Q: An aspartate sits right beside a phenylalanine on one helix of the target, putting a negative charge next to a greasy ring. The target is the ribonuclease VapC from Actinomycetes, and the binder is an 84-residue minibinder.

Target sequence: MVTYYYLDSSVAVRIVLGHSSSAAQWFDSTTGRDDDRVVSSRILRTEITRVLRRESLPVTVRDQVLDYVDTIPLDHAVLQEAEAIIPHIRTLDAIHLASALRSGLEDLAVVTHDTTMKSVAAAIGFRITDPVG

Starting binder: SKKEKEEAEQREKVEEAFEEIEKDPRAAKSFFLGVPTLSIAVVEFALEALEEYPGIPPEDKEMLKAYLEKKLEFAKKEEEEKKQ

Computed backbone of the complex, before any changes:
Amino acid sequence: MVTYYYLDSSVAVRIVLGHSSSAAQWFDSTTGRDDDRVVSSRILRTEITRVLRRESLPVTVRDQVLDYVDTIPLDHAVLQEAEAIIPHIRTLDAIHLASALRSGLEDLAVVTHDTTMKSVAAAIGFRITDPVG
Amino acid sequence: SKKEKEEAEQREKVEEAFEEIEKDPRAAKSFFLGVPTLSIAVVEFALEALEEYPGIPPEDKEMLKAYLEKKLEFAKKEEEEKKQ
């Protein structure tokens, strides 16, 4: 049985920048287990890349995270789903939740440190985990 | 002291990690993800030690160096905030 973890930007950025040792440890152990899979939206690569450029870090830093994340394509269906989410959230967060919804994965936890994302994802019915704490 | 013993162990792990990365650049993942747990003194050691491993591909060395330097910036900012 495979457990899926949907990685949002709030956690991914902290891992990439080394701002959370607990999130980094969670990511290393989770991606090292055969029965766990980490997934996210194609938009995550864009978000990480923009953060690395802002911080003047080599773009290759993103590979240490993204090489271990399965990517859900960003398409018209995902964007339409994001438009349909009723609670107010930022556009990029809506795209993440829509991607999680459209994945069709039954055993999926949303991995986030953002309070609004926790509230909206829980209201939709997702399990929530926060490896940042 | 306990801190000195922990840092000596961390330095040894850094050297072991760099030896493994020379053998296989994919070994950089666990080192990268472990950097947040390293003390400032050990990060400074790692920056100097990295230059001792010519077998690490230049692109990987550049990535690791930039990342370790960013860790130092972050740690110094935290120390300044504690002093107020």

How do the two meet?

A: The binder's helix 2 lies across that pair, target F27 and D28, while its helix 4 reaches the target loops around G18 and P58. Every structure and binding effect here is a computer prediction, not a measurement.

Q: Trial 1 makes the binder substitutions K29→H + F32→L. K29 forms a salt bridge with target D28 and touches T31, Q64 and Y68, while F32 rests against target V16, V61 and Q64. What happens?

A: The pair badly underperforms the start in silico, and no reliable binding pose emerges. Histidine is shorter than lysine and mostly uncharged, and leucine is smaller than phenylalanine, so either could be responsible.

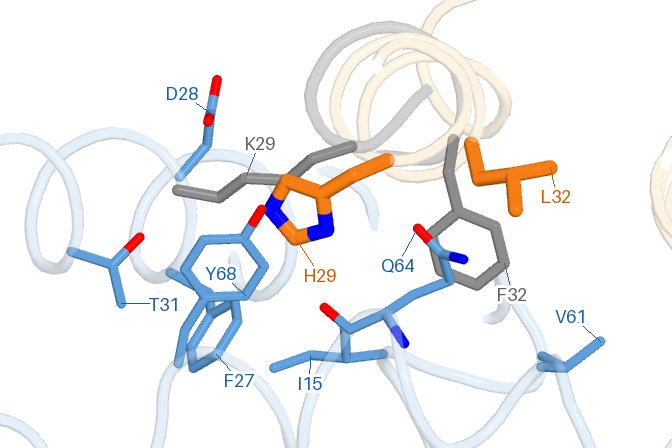
K29→H + F32→L near target D28, V61 and Y68, with old side chains gray, new ones orange and target residues blue. Each close-up shows one of several predicted models, with close polar atoms joined by dashes; some don't hold up in repeat predictions, and the text doesn't count them.

Q: Trial 2 is E62→A + Y67→R. E62 only grazes target P58; Y67 lies against target L17 and hydrogen-bonds to the G18 backbone.

A: This is expected to hurt greatly, and the binder cannot be placed with confidence. Losing the tyrosine seems the likelier cause, since it has more contact to give up.

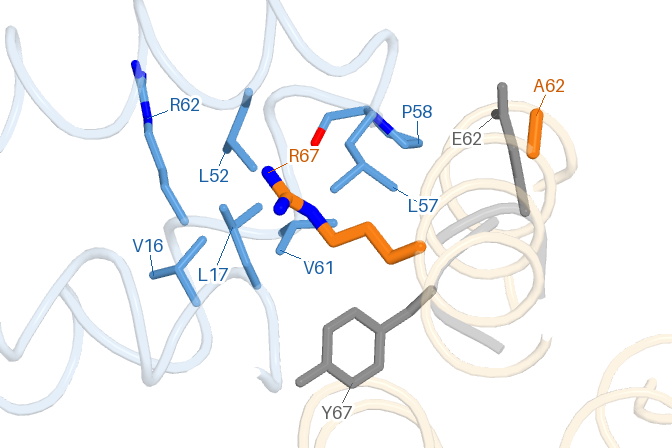
E62→A + Y67→R, overlaid on the earlier pose, near target L17 and P58.

Q: What about trial 3, A28→L + K71→R? Binder A28 just brushes target Q64, and K71 has no lasting contact.

A: The modelled interaction gets stronger, making this the best design so far. L28 nestles against target Q64 and R71 grazes G18, although binder K29's backbone loses its hydrogen bond to Q64. Leucine plausibly covers surface that alanine cannot reach, but the two substitutions are not tested apart.

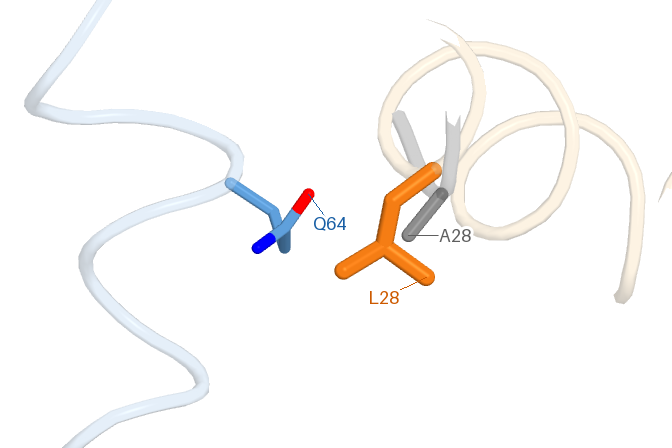
A28→L beside target Q64.

Q: With both carried forward, trial 4 adds S30→K + F32→H. S30 hydrogen-bonds to target D28, and F32 sits on target V16, V61 and Q64.

A: It underperforms by a wide margin in silico. K30 forms a salt bridge with target D28, and H32 hydrogen-bonds to the V16 backbone and still touches Q64. However, packing on both target valines disappears, as does that of binder L28 and K29 on Q64 and D28. New polar bonds may be poor payment for lost nonpolar contact.

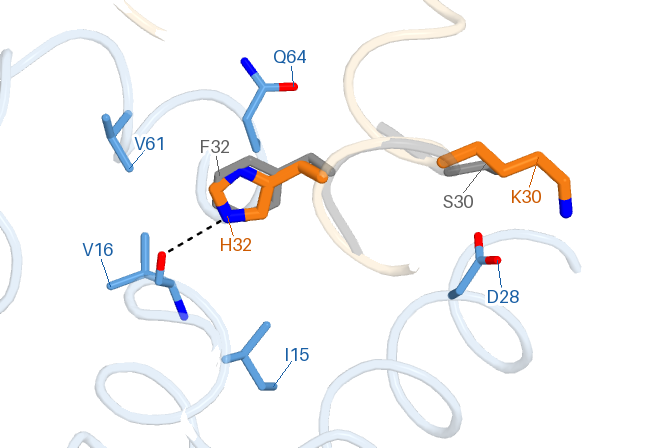
S30→K + F32→H near target V16, D28 and V61.

Q: Trial 5 is Y67→L + K70→E. Y67 contacts target G18. K70 lies along target E55 and L57, engaging E55 through a salt bridge and a backbone hydrogen bond.

A: The modelled interaction gets much weaker. L67 barely reaches target V16, and E70, though bonded to target H19, puts its negative charge near E55. Binder K29 and S30 also lose contacts with D28. Charge repulsion and the missing tyrosine probably both contribute.

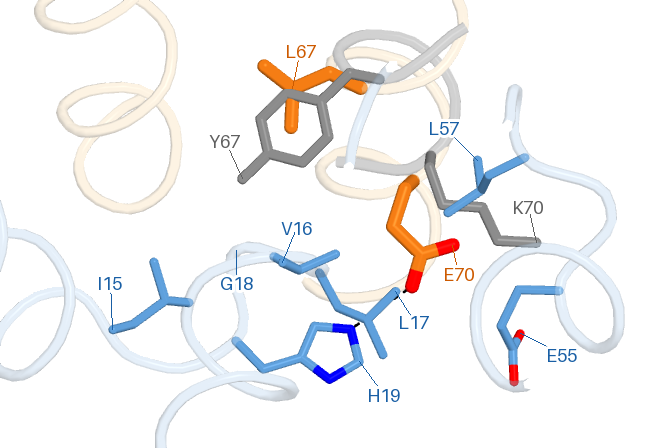
Y67→L + K70→E near target G18, H19 and E55.

Q: In trial 6, L33→V + P36→D, the leucine starts out against target A24, F27 and D28, and the proline against G18 and S21.

A: A large loss is predicted, with no dependable pose. Valine is shorter and less suited to helices, while aspartate brings charge to a close contact. Either might disrupt the fit.

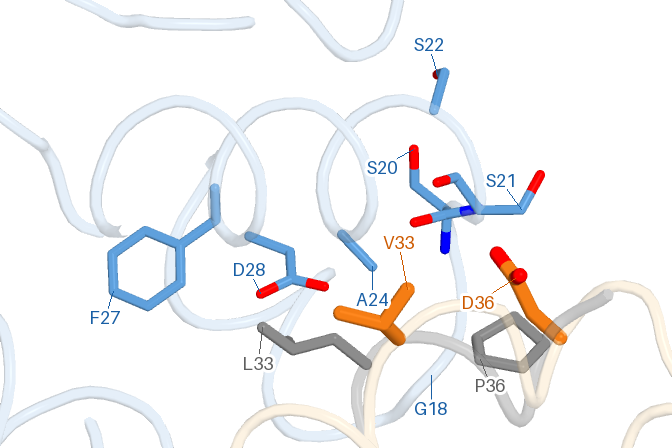
L33→V + P36→D, overlaid on the earlier pose, near target S21, A24 and F27.

Q: How does trial 7, L33→M + K70→R, fare? L33 covers the target's F27 patch, and K70 pairs with target E55.

A: Far worse in silico, and the binder's position becomes uncertain. Both substitutions preserve the general chemistry, so shape may matter, but this pair cannot show at which position.

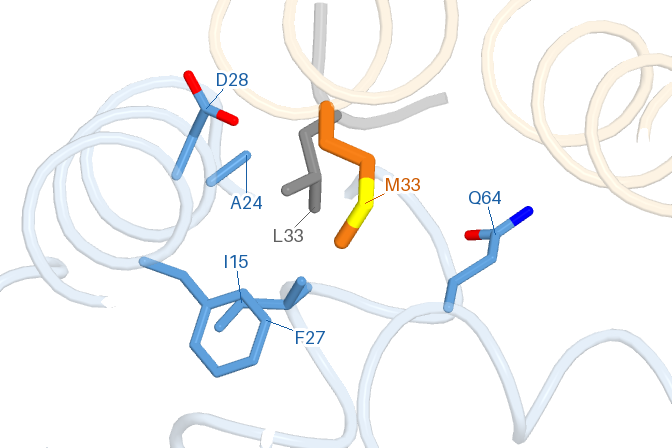
L33→M near target A24, F27 and D28.

Q: Trial 8 tries K29→R + L33→W. Both original residues touch target D28, with K29 also on Y68 and L33 on F27.

A: These are expected to hurt severely, and no convincing pose is found. Two bulkier side chains a helical turn apart may crowd the target's surface.

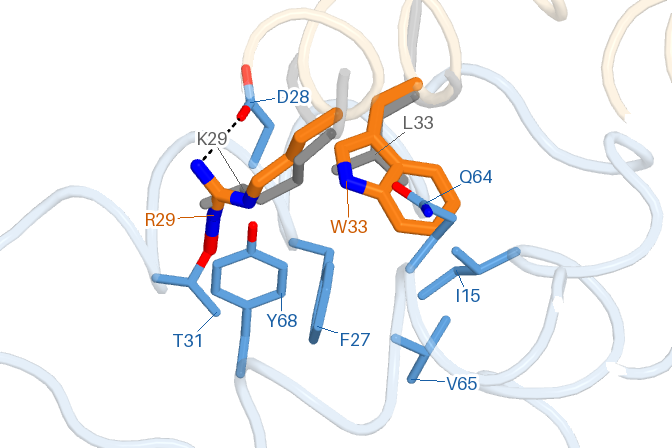
K29→R + L33→W near target F27, D28 and Y68.

Q: Trial 9 is P57→S + K61→R, in a binder loop and helix 4 respectively. Neither residue has steady contact with the target.

A: It outperforms the best design so far in silico and takes its place. The new residues also stay clear of the target. Elsewhere, binder R26 and K29 gain hydrogen bonds to the backbones of target T31 and D28, and binder T37 settles against Q25. The effect seems indirect, and the contacts do not explain how it arises.

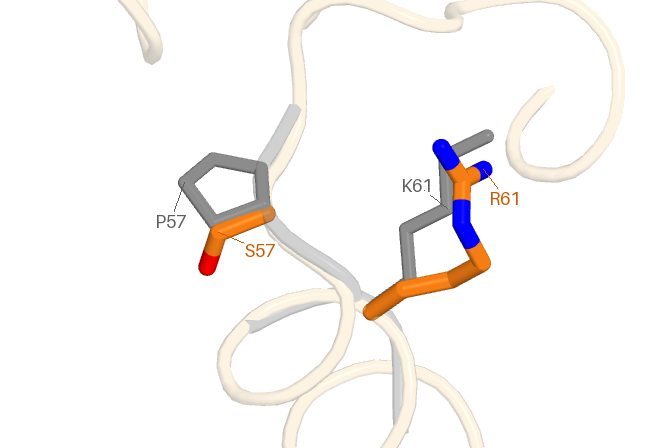
P57→S + K61→R, with no target residue near enough to draw.

Q: Building on that, trial 10 is S57→K + Y67→K. Binder S57 is away from the interface, while Y67 touches target L17 and G18.

A: The modelled interaction weakens sharply, leaving no trustworthy pose. Lysine offers no ring to lay against the target loop, which makes position 67 the likelier culprit.

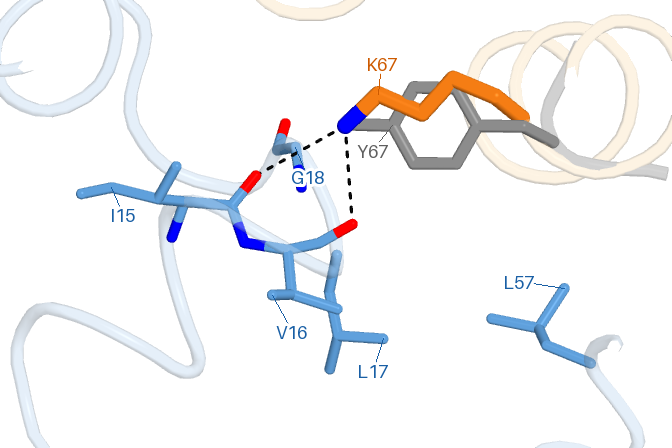
Y67→K near target L17 and G18.

Q: And trial 11, P36→A + L38→Q? P36 rests on target G18 and S21; L38 makes no regular contact.

A: It underperforms heavily in silico. The backbone of A36 hydrogen-bonds to target S21, which binder T37 now touches too, and Q38 stays off the target. The proline's packing is gone, and binder R26 and K29 lose contacts with T31 and D28. Proline may help seat helix 2, though losing L38 could also disturb the binder's fold.

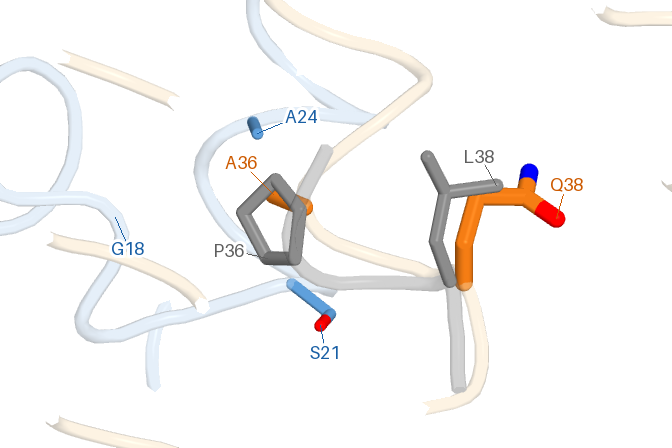
P36→A + L38→Q near target G18, S21 and A24.

Q: Trial 12 is P36→L + F74→L. P36 meets target G18 and S21, and F74 leans on H19 in the same stretch.

A: The prediction is much weaker binding, without a well-defined pose. Leucine may fit poorly in proline's compact spot, and it cannot reproduce a ring's flat contact with histidine.

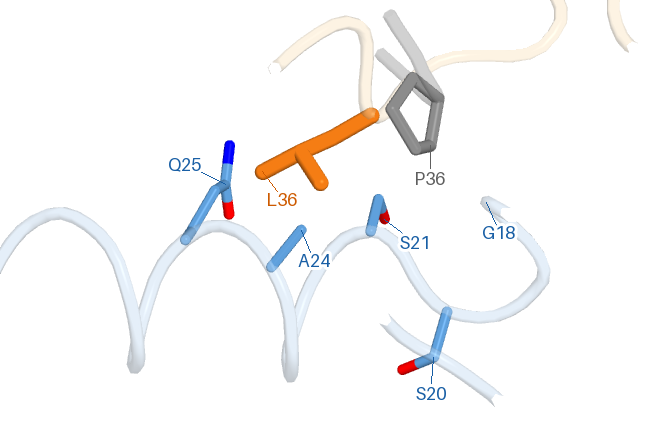
P36→L, overlaid on the earlier pose, near target G18 and S21.

Q: Trial 13 makes R26→K + Y67→A. R26 bonds to the target's T31 backbone and lies on Y68, and binder Y67 holds L17 and G18.

A: This is expected to hurt a great deal. K26 hardly touches target Y68, and A67 loses contact altogether. Binder E62 gains packing on P58, but K29, T37 and K70 each lose contact of some kind. Every replacement of Y67 so far accompanies a large predicted loss, suggesting that its ring and hydrogen bond matter, although none is tested alone.

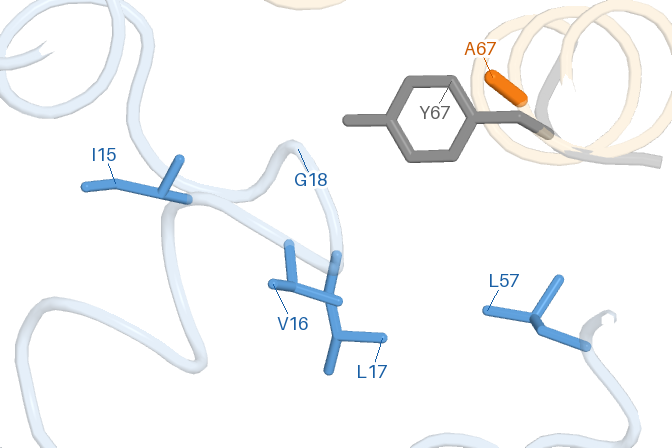
Y67→A near target L17 and G18.

Q: Next is trial 14, F32→Y + F74→L. F32 covers target V16, V61 and Q64, and F74 touches target H19.

A: The modelled interaction gets weaker, though less drastically. Y32 keeps the packing and adds a hydrogen bond to the target's V16 backbone, while L74 only skims G18 and H19. Binder R26, K29 and T37 lose the contacts gained in trial 9. Burying a hydroxyl or loosening the H19 contact could be the cost. This milder result also hints that P36→L does much of the damage in trial 12.

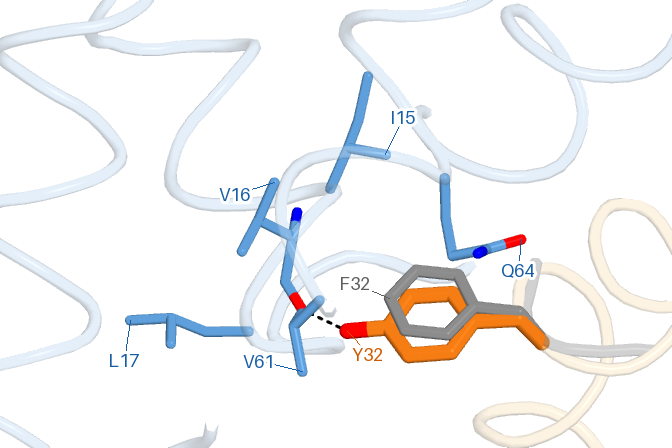
F32→Y near target V16, V61 and Q64.

Q: Trial 15 is L33→M + F74→M, changing the residues on the target's F27 patch and on H19.

A: It performs about the same in silico, so the best design so far stands. M33 keeps leucine's contacts and also reaches target I15 and Q64, and M74 stays against H19. Binder R26 loses its bond to T31, and T37 leaves Q25. Flexible, nonpolar methionine seems able to fill both places. That points to K70→R as the problem in trial 7, although the background design differs.

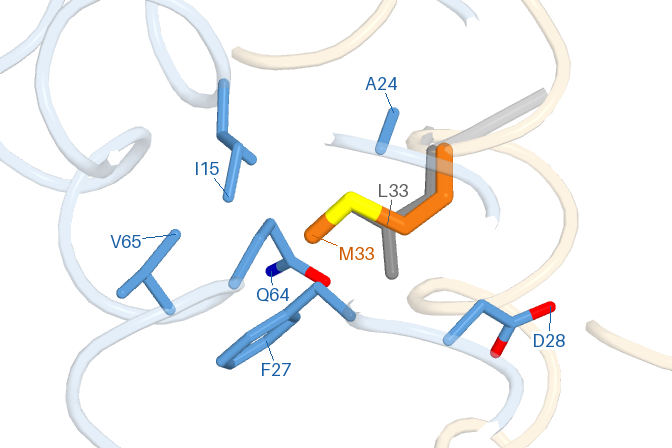
L33→M near target I15, F27 and Q64.

Q: What comes of trial 16, R26→K + F32→H? R26 touches target T31 and Y68, and F32 lies over target V16, V61 and Q64.

A: A steep drop in predicted binding. K26 barely meets Y68, H32 keeps only Q64, and binder L28, K29 and T37 lose contacts too. As in trial 4, histidine gives up packing on the valines, which suggests it is too small and polar here.

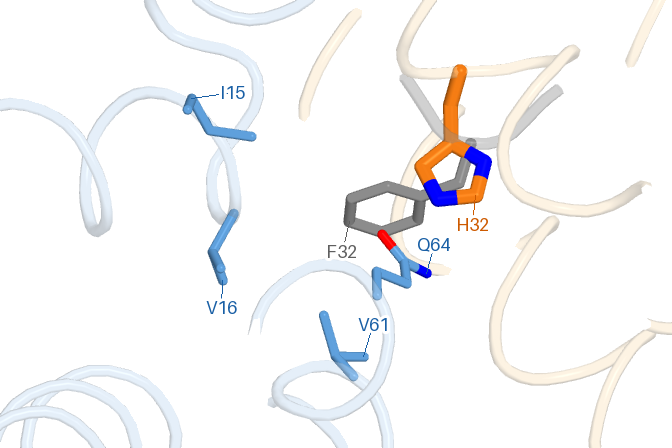
F32→H near target V16, V61 and Q64.

Q: Trial 17 is R26→G + L33→P. R26 reaches target T31 and Y68, while L33 sits against A24, F27 and D28.

A: It falls far short in silico and yields no credible pose. Both substitutions remove contacting side chains, and glycine and proline each tend to destabilize a helix, so helix 2 itself may suffer.

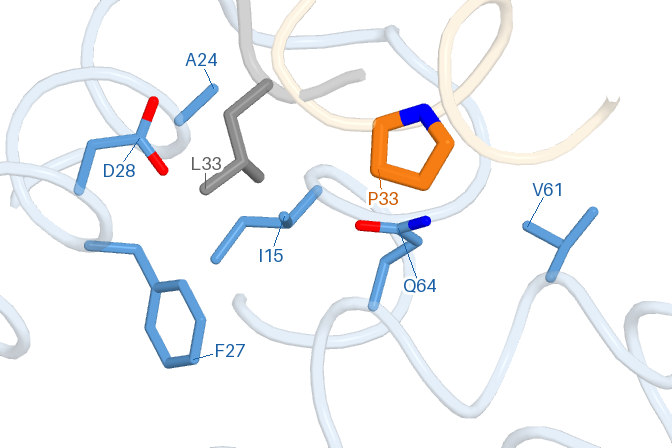
L33→P near target A24, F27 and D28.

Q: Which design is best overall?

A: The one from trial 9, carrying A28→L + P57→S + K61→R + K71→R. It far outperforms the start in silico and has a confidently predicted interface.

Final binder: SKKEKEEAEQREKVEEAFEEIEKDPRALKSFFLGVPTLSIAVVEFALEALEEYPGISPEDREMLKAYLEKRLEFAKKEEEEKKQ

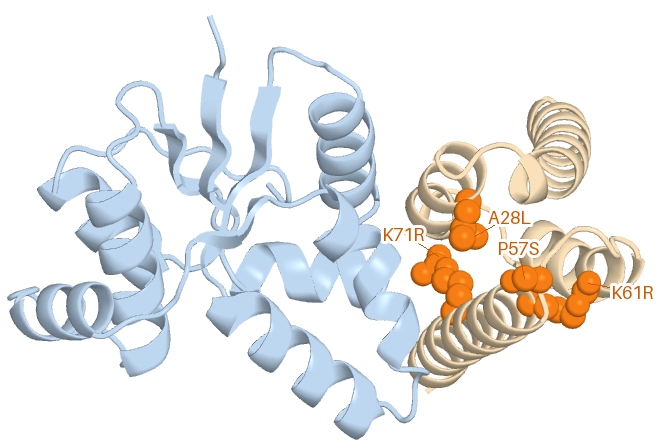
The final complex, with the target pale blue, the binder pale orange and side chains that differ from the start as orange spheres.

Q: What does this target want from a binder?

A: Since substitutions come in pairs, the preferences at single positions are inferences. On helix 2, the predictions favor phenylalanine at 32 over target V16 and V61, leucine or methionine at 33 against target F27, and proline at 36 by G18 and S21. They favor keeping binder K29 and S30 around target D28, with L28 against Q64.

On helix 4, they favor tyrosine at 67 on target L17 and G18, lysine at 70 facing E55, and phenylalanine or methionine at 74 on H19. Binder M63 also lies against target T60, V61 and Q64, but is untested.

The predictions argue against histidine at 32, a smaller, much bulkier or helix-breaking residue at 33, any of the replacements tried at 29, 36 and 67, and an acid or even arginine at 70. Overall, they favor preserving the central contacts and making changes at the rim or away from the interface.